Researcher: The target is a DUF1798 family protein from Evansella: MNSSNERLKIITVKLQKMNKQALKNFEQYALNKTSADFQSEVKPFADEVNELANEWRSLATEFIYQAKPKYIQQTLIDNAHENMQIEAVTCFQGDTKRKRFMERNKSISFLLDGILSTLNEKQY

The starting design is a 64-residue minibinder: MTPEERKRAEKRLLEQLEAYREIKRSWSPGNNAGMIRALKRFFRRQAEKFPEEIREEVERVLNE

The two are predicted to dock like this:
């Protein structure tokens, strides 16, 4: 396992945690029909997600180029990246539609799980 | 909402737009389009309840 794959694993786990936190944020703000304060809540979360997701995309792109996993293509990487960026903000808005949010959240979760599974299996 | 409360809310919105500019300047080069689109939508939704001159200022900043 090279250092880029180790970094990819670490960042993917961090993004899984951010995705779970986004769901908690969504439930909080949807319940109250309110939006979070931008400077104290949205900005620090969005900044962290954006930085991690951009590095993640670069590392995941390199990983699938080298490992050529059968079921993970570049379009899935690009879609997960965009979905994480969108979710990082919409999870703080009380008027976000539940069906759309949950579909995005689950899509992110499935892809991140797939990256970790593939990373764990490539050793064999 | 009183006139004083509205003025405070307008000032707060404009302060949050400055924080948006700062976070945007701090981002690494790369694909930030999804994040920018999501933040523009966030601020447009916040601005809906404000007078036209405030909404126009929000649009000006978001389109920089």
């Amino acid at each position: 396992m090279n250092s880029s794959n180790e970094r990819l694993k670490i960042i993917t786990v961090k993004l899984q945690k951010m995705n779970k936190q986004a769901l908690k944020n969504f439930e909080q703000y949807a319940l109250n029909k309110t939006s979070a304060d931008f400077q104290s809540e949205v900005k620090p979360f969005a900044d962290e997600v954006n930085e991690l997701a951009n590095e993640w995309r670069s590392l995941a792109t390199e990983f699938i180029y080298q490992a050529k996993p059968k079921y993970i293509q570049q379009t899935l990487i690009d879609n997960a990246h965009e979905n994480m960026q969108i979710e990082a903000v919409t999870c703080f808005q009380g008027d976000t539609k539940r069906k759309r949010f949950m579909e995005r959240n689950k899509s992110i979760s499935f892809l991140l799980d797939g990256i970790l599974s593939t990373l764990n299996e490539k050793q064999y | 909402m009183t006139p004083e409360e509205r003025k405070r809310a307008e000032k707060r919105l404009l302060e949050q737009l400055e924080a948006y500019r700062e976070i945007k300047r701090s981002w690494s080069p790369g694909n930030n389009a999804g994040m920018i689109r999501a933040l523009k939508r966030f601020f447009r939704r916040q601005a809906e309840k404000f007078p036209e001159e405030i909404r126009e200022e929000v649009e000006r900043v978001l389109n920089e």

How does it sit?

Modeller: Two helices and their connecting loop face the target. Binder Q16, A19, Y20, L39, F42 and F43 surround target F38, while binder A38, L39 and F42 cover target V89. Binder R12, R37 and R45 form salt bridges with target D37, E82 and D95. All structures and effects here come from computed predictions of the interface, not from measurement.

Researcher: Assume R12K, A33F and A38F are introduced. Is binding predicted to drop?

Modeller: Yes, it is predicted to drop sharply. Originally, binder R12 pairs with target D37, and the alanines lie by target Q85 and V89. The mutant has no reliable placement, so contacts cannot explain the loss. The starting design remains the template.

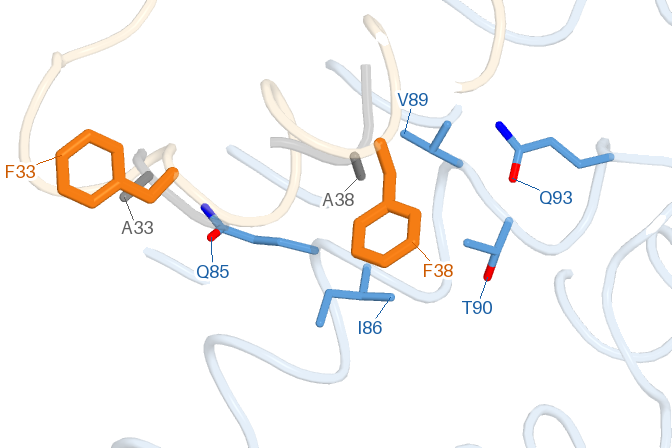
A38F and A33F near target Q85, I86 and V89, with old side chains gray, new ones orange and target residues blue. Each close-up shows one of several predicted models, with close polar atoms joined by dashes; the description keeps to bonds found in a majority of the models.

Researcher: Would you expect R12Y with M35L to destabilise the complex?

Modeller: No, it is likely stabilised. Binder Y12 replaces the salt bridge to target D37 with a hydrogen bond and packing, though binder Q16 loses its bond there. Binder L35 keeps target N50 and Q85 but leaves A46. Ring packing or the less flexible leucine may help. This becomes the template.

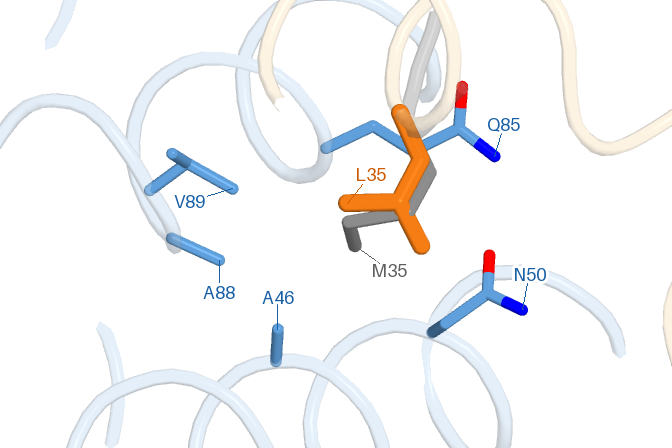
M35L near target A46, N50 and Q85.

Researcher: Is G34I with F42W harmful or helpful?

Modeller: Very harmful, by prediction. Binder I34 trades a backbone hydrogen bond to target Q85 for packing against E82 and Q85, and binder N31 loses two hydrogen bonds. Binder W42 meets the same partners as phenylalanine. Neither mutation can be singled out.

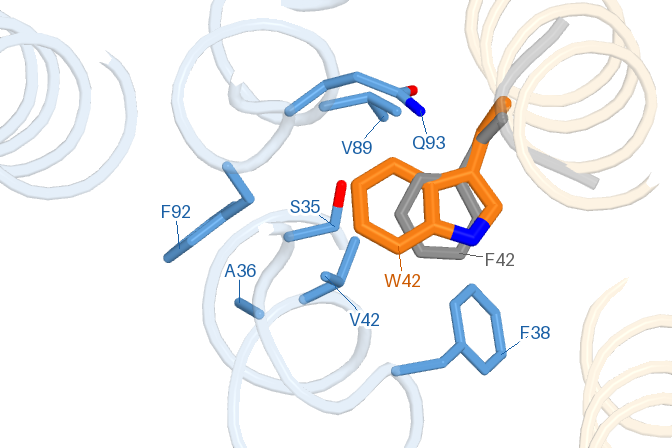
F42W near target F38, V42, V89 and Q93.

Researcher: Does the mutant with L39F and F42I bind less or more avidly than the template?

Modeller: Far less avidly, as modelled. Binder F39 keeps leucine's partners, but binder I42 loses target F38, V42 and Q93, touching only V89 and T90, and the binder shifts. A short, branched side chain probably cannot span that patch.

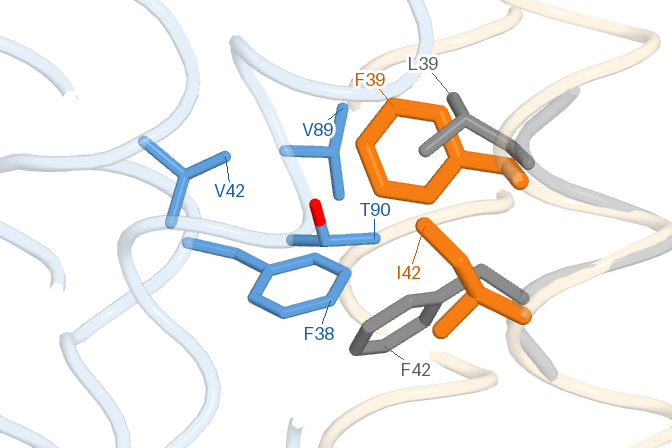
F42I and L39F near target F38, V42, V89 and T90, with the old binder laid onto the new pose.

Researcher: Tell me plainly whether N31Q, A33L and L35F help or harm binding.

Modeller: They harm predicted binding. Binder Q31 loses asparagine's hydrogen bonds to target R57 and Q85, and binder L33 finds no lasting partner. Binder F35 reaches target A46 but gives up N50 and a backbone bond to Q85. The lost bonds may be the cost.

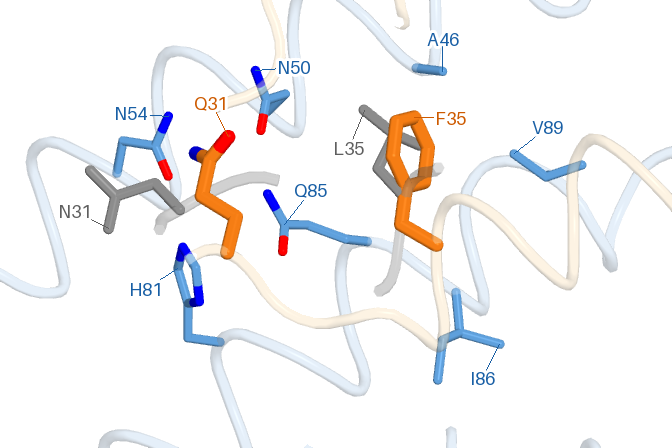
L35F and N31Q near target A46, N54 and Q85.

Researcher: Assume Y12N and R37K go in. Is binding predicted to drop?

Modeller: Yes, predicted to drop. Binder N12 no longer holds target D37, and binder K37 only grazes target E82, without the salt bridge. Both shorter side chains may lack the reach.

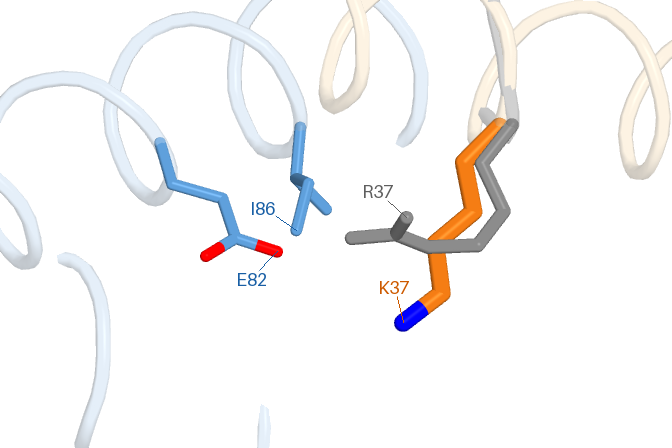
R37K near target E82 and I86.

Researcher: Would you expect Q16S, L35M and L39N to destabilise the complex?

Modeller: Yes, it is likely much destabilised, with no dependable pose. Binder M35 restores the starting residue, while binder Q16 and L39 both lie against target F38 in the template. Shrinking one and making the other polar plausibly uncovers that ring.

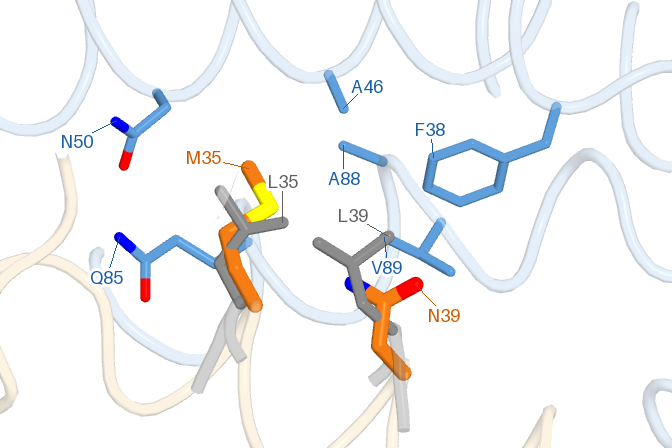
L35M and L39N near target F38, Q85 and V89.

Researcher: Are A19T, G34M and L35W harmful or helpful?

Modeller: Predicted to be very harmful. All add bulk, at binder position 19 near target F38, and at 34 and 35 beside target Q85. Crowding is possible, but the mutant's placement is too uncertain to tell.

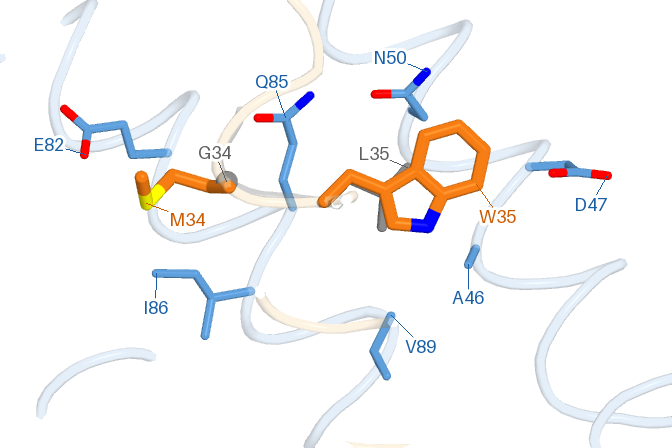
L35W and G34M near target N50, E82 and Q85.

Researcher: Does the mutant with I23Y and L39E bind less or more avidly?

Modeller: Much less avidly, by prediction. Binder Y23 gains a hydrogen bond to target D47 but leaves F38. Binder E39 loses target V89 and brings its negative charge near D47, probably a poor exchange for leucine in a hydrophobic site.

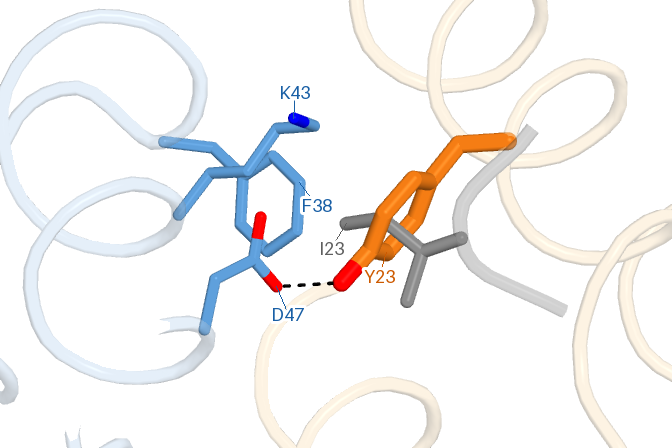
I23Y near target F38, K43 and D47.

Researcher: Tell me plainly whether N31H with R41N helps or harms.

Modeller: Neither, really, as computed. Binder H31 makes backbone hydrogen bonds with target N54 and Q85, while binder G30 takes over the bond to target R57. Binder position 41 only skims the target either way. The template stays.

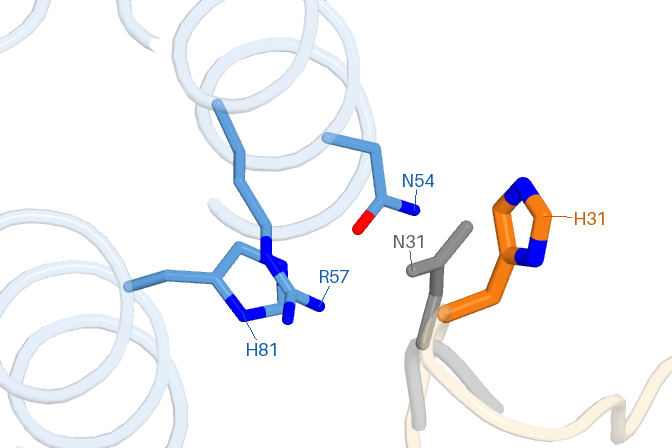
N31H near target N54, R57 and H81.

Researcher: Assume N31G and L35F are introduced. Does predicted binding drop?

Modeller: Yes, it is predicted to drop. Binder G31 loses target N54 and R57, though binder G30 picks up the latter. Binder F35 adds packing against target A46 and V89 but again loses the backbone bond to Q85. Extra contacts need not mean a better fit.

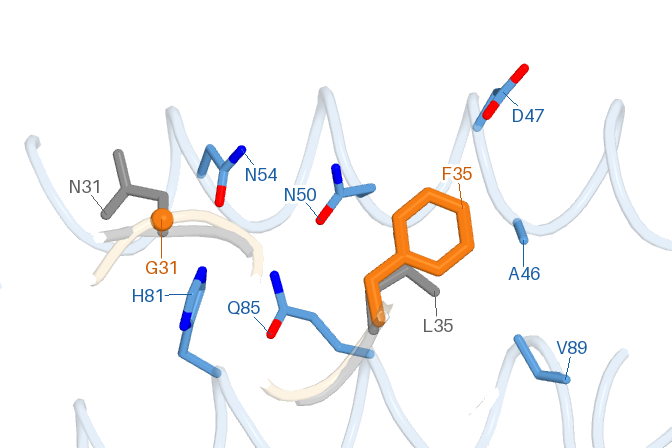
L35F and N31G near target A46, N54, Q85 and V89.

Researcher: Would you expect G34I with A38M to destabilise the complex?

Modeller: No, it is likely stabilised. Binder I34 rests against target E82 and Q85, and binder M38 reaches target I86 as well as V89. This packing seems to outweigh hydrogen bonds lost at binder positions 31 and 34, and casts suspicion on F42W in the earlier pairing with G34I. Both mutations join the template.

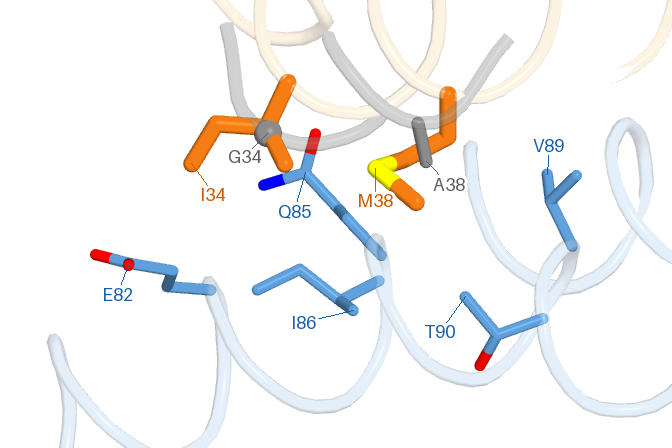
A38M and G34I near target E82, Q85, I86 and V89.

Researcher: Are E22Q, W27Y and F42W harmful or helpful?

Modeller: Harmful, as modelled. Binder Q22 loses a salt bridge to target K43, and binder Y27 loses tryptophan's hold on target A46, D47 and N50. Binder W42 adds target A36 and F92, apparently without compensating.

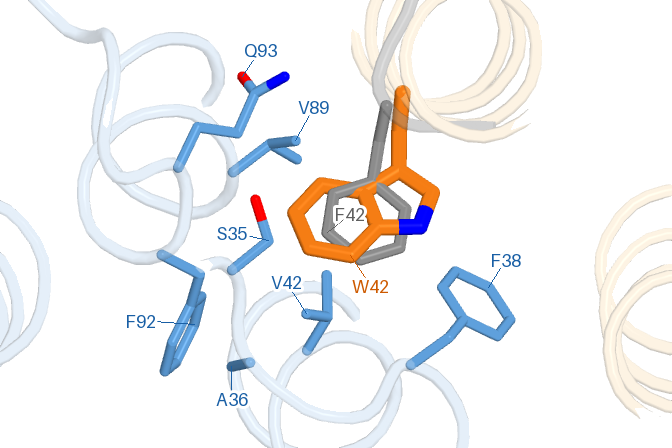
F42W near target A36, F38, V89 and F92.

Researcher: With just W27Y and F42W, does the mutant bind less or more avidly than the template?

Modeller: Far less avidly, by prediction. Binder Y27 again loses its contacts, while binder W42 spreads to target S35, A36 and F92. Keeping binder E22 rescues nothing, which implicates the aromatic swaps without separating them.

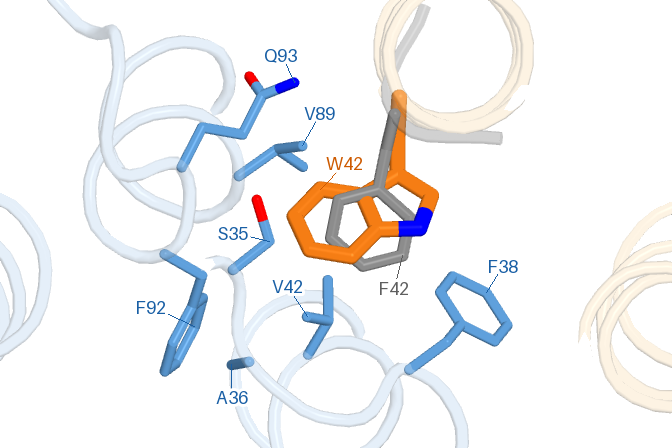
F42W near target S35, A36, F38 and F92.

Researcher: Tell me plainly whether Y12H, A19D and N31Y help or harm.

Modeller: They greatly harm predicted binding. Binder H12 keeps the hydrogen bond to target D37 without the packing, and binder Y31 makes backbone bonds to target N50 and N54. Binder D19 puts a charge against target F38, which may be costly even with K43 nearby.

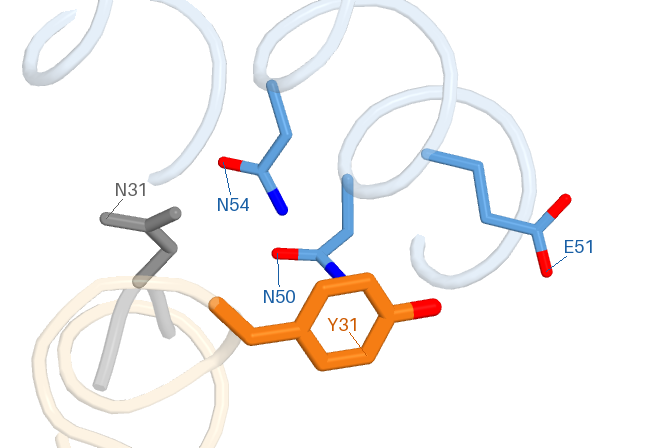
N31Y near target N50, E51 and N54.

Researcher: Assume I23A, L39M and R41E are introduced. Is binding predicted to drop?

Modeller: No, it is predicted to rise. Binder M39 adds target V42 to F38 and V89, binder A23 exchanges target D47 for F38, and binder E41 only brushes target Q93. Flexible methionine may fill the hydrophobic patch better, though its effect is not isolated. All three join the template.

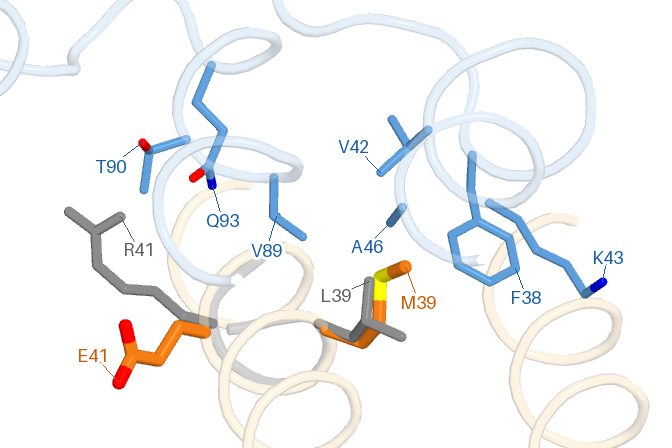
L39M and R41E near target F38, V42, V89 and Q93.

Researcher: Would you expect N31P with F42W to destabilise the complex?

Modeller: Yes, it is likely destabilised. Binder P31 retains the backbone bond to target N54, binder W42 loses target S35, and binder A23 slips off target F38. These small changes leave the cause unclear.

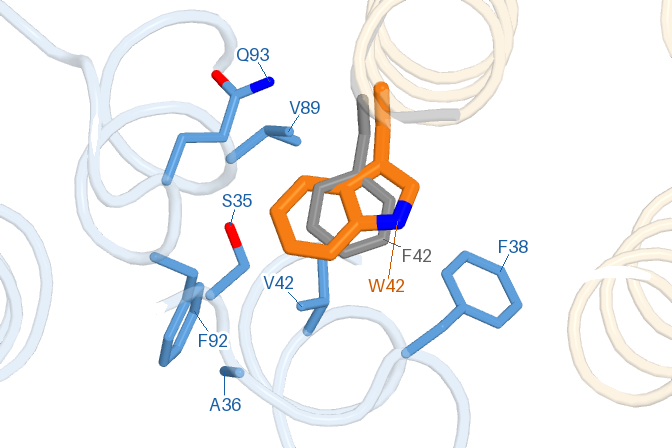
F42W near target S35, F38, V42 and V89.

Researcher: Is F42W with Q46E harmful or helpful?

Modeller: Predicted to be very harmful. Binder W42 gains a backbone hydrogen bond to target Q93, and binder E46 bonds to target S35 and Q93. Both stop packing against target S35, and binder A23 again leaves target F38. The contacts hardly explain so large a fall.

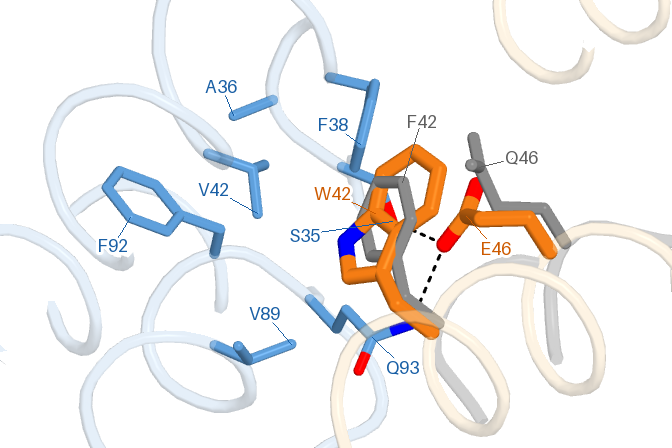
F42W and Q46E near target S35, F38 and Q93.

Researcher: Does the mutant with Y20W, I34Q and F43I bind less or more avidly?

Modeller: Far less avidly, as computed. Binder W20 and I43 still touch target F38, though perhaps with a poorer fit. Binder Q34 loses its packing against target E82, and binder R37 loses its salt bridge there, which may also contribute.

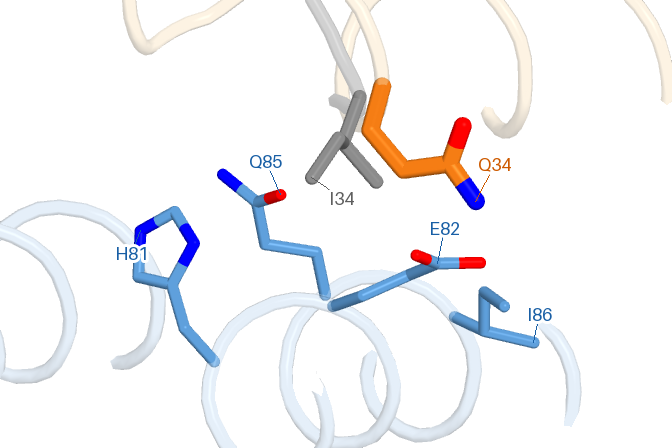
I34Q near target E82, Q85 and I86.

Researcher: Which design is best overall?

Modeller: The one carrying R12Y, I23A, G34I, M35L, A38M, L39M and R41E, whose confidently predicted interface ranks far above the start: MTPEERKRAEKYLLEQLEAYREAKRSWSPGNNAILIRMMKEFFRRQAEKFPEEIREEVERVLNE

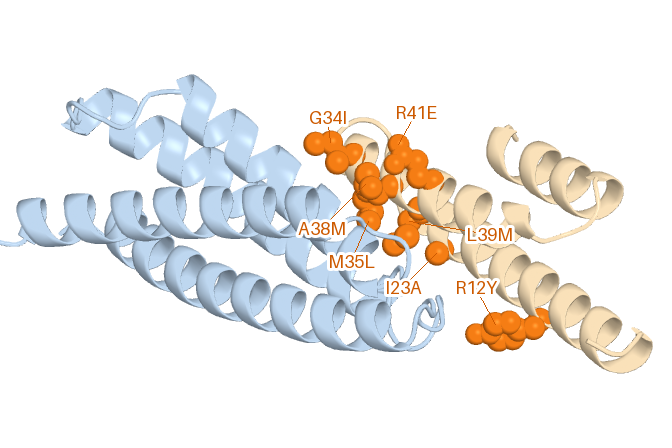
The whole final complex, with the target pale blue, the binder pale orange and side chains that differ from the start as orange spheres.

Researcher: What does this target want from a binder?

Modeller: The predictions favor a close hydrophobic cover over target F38, V42 and V89, built from binder F42 and M39, with Y20, F43 and alanines at 19 and 23 around the target's ring. Along target E82 to V89, they favor nonaromatic hydrophobic side chains, binder I34 and M38, with L35 beside target A46 and N50.

Around that core, they favor side chains long enough to reach polar partners: binder Y12 and Q16 to target D37, binder W27 to target D47, and binder R37 and R45 to target E82 and D95. Binder positions 31 and 41 tolerate some variety.

They disfavor tryptophan or isoleucine at binder position 42, aromatics at 35, polar or acidic residues at 19 and 39, and tyrosine at 27. Each of those appears only alongside other mutations, so the individual preferences remain inferences.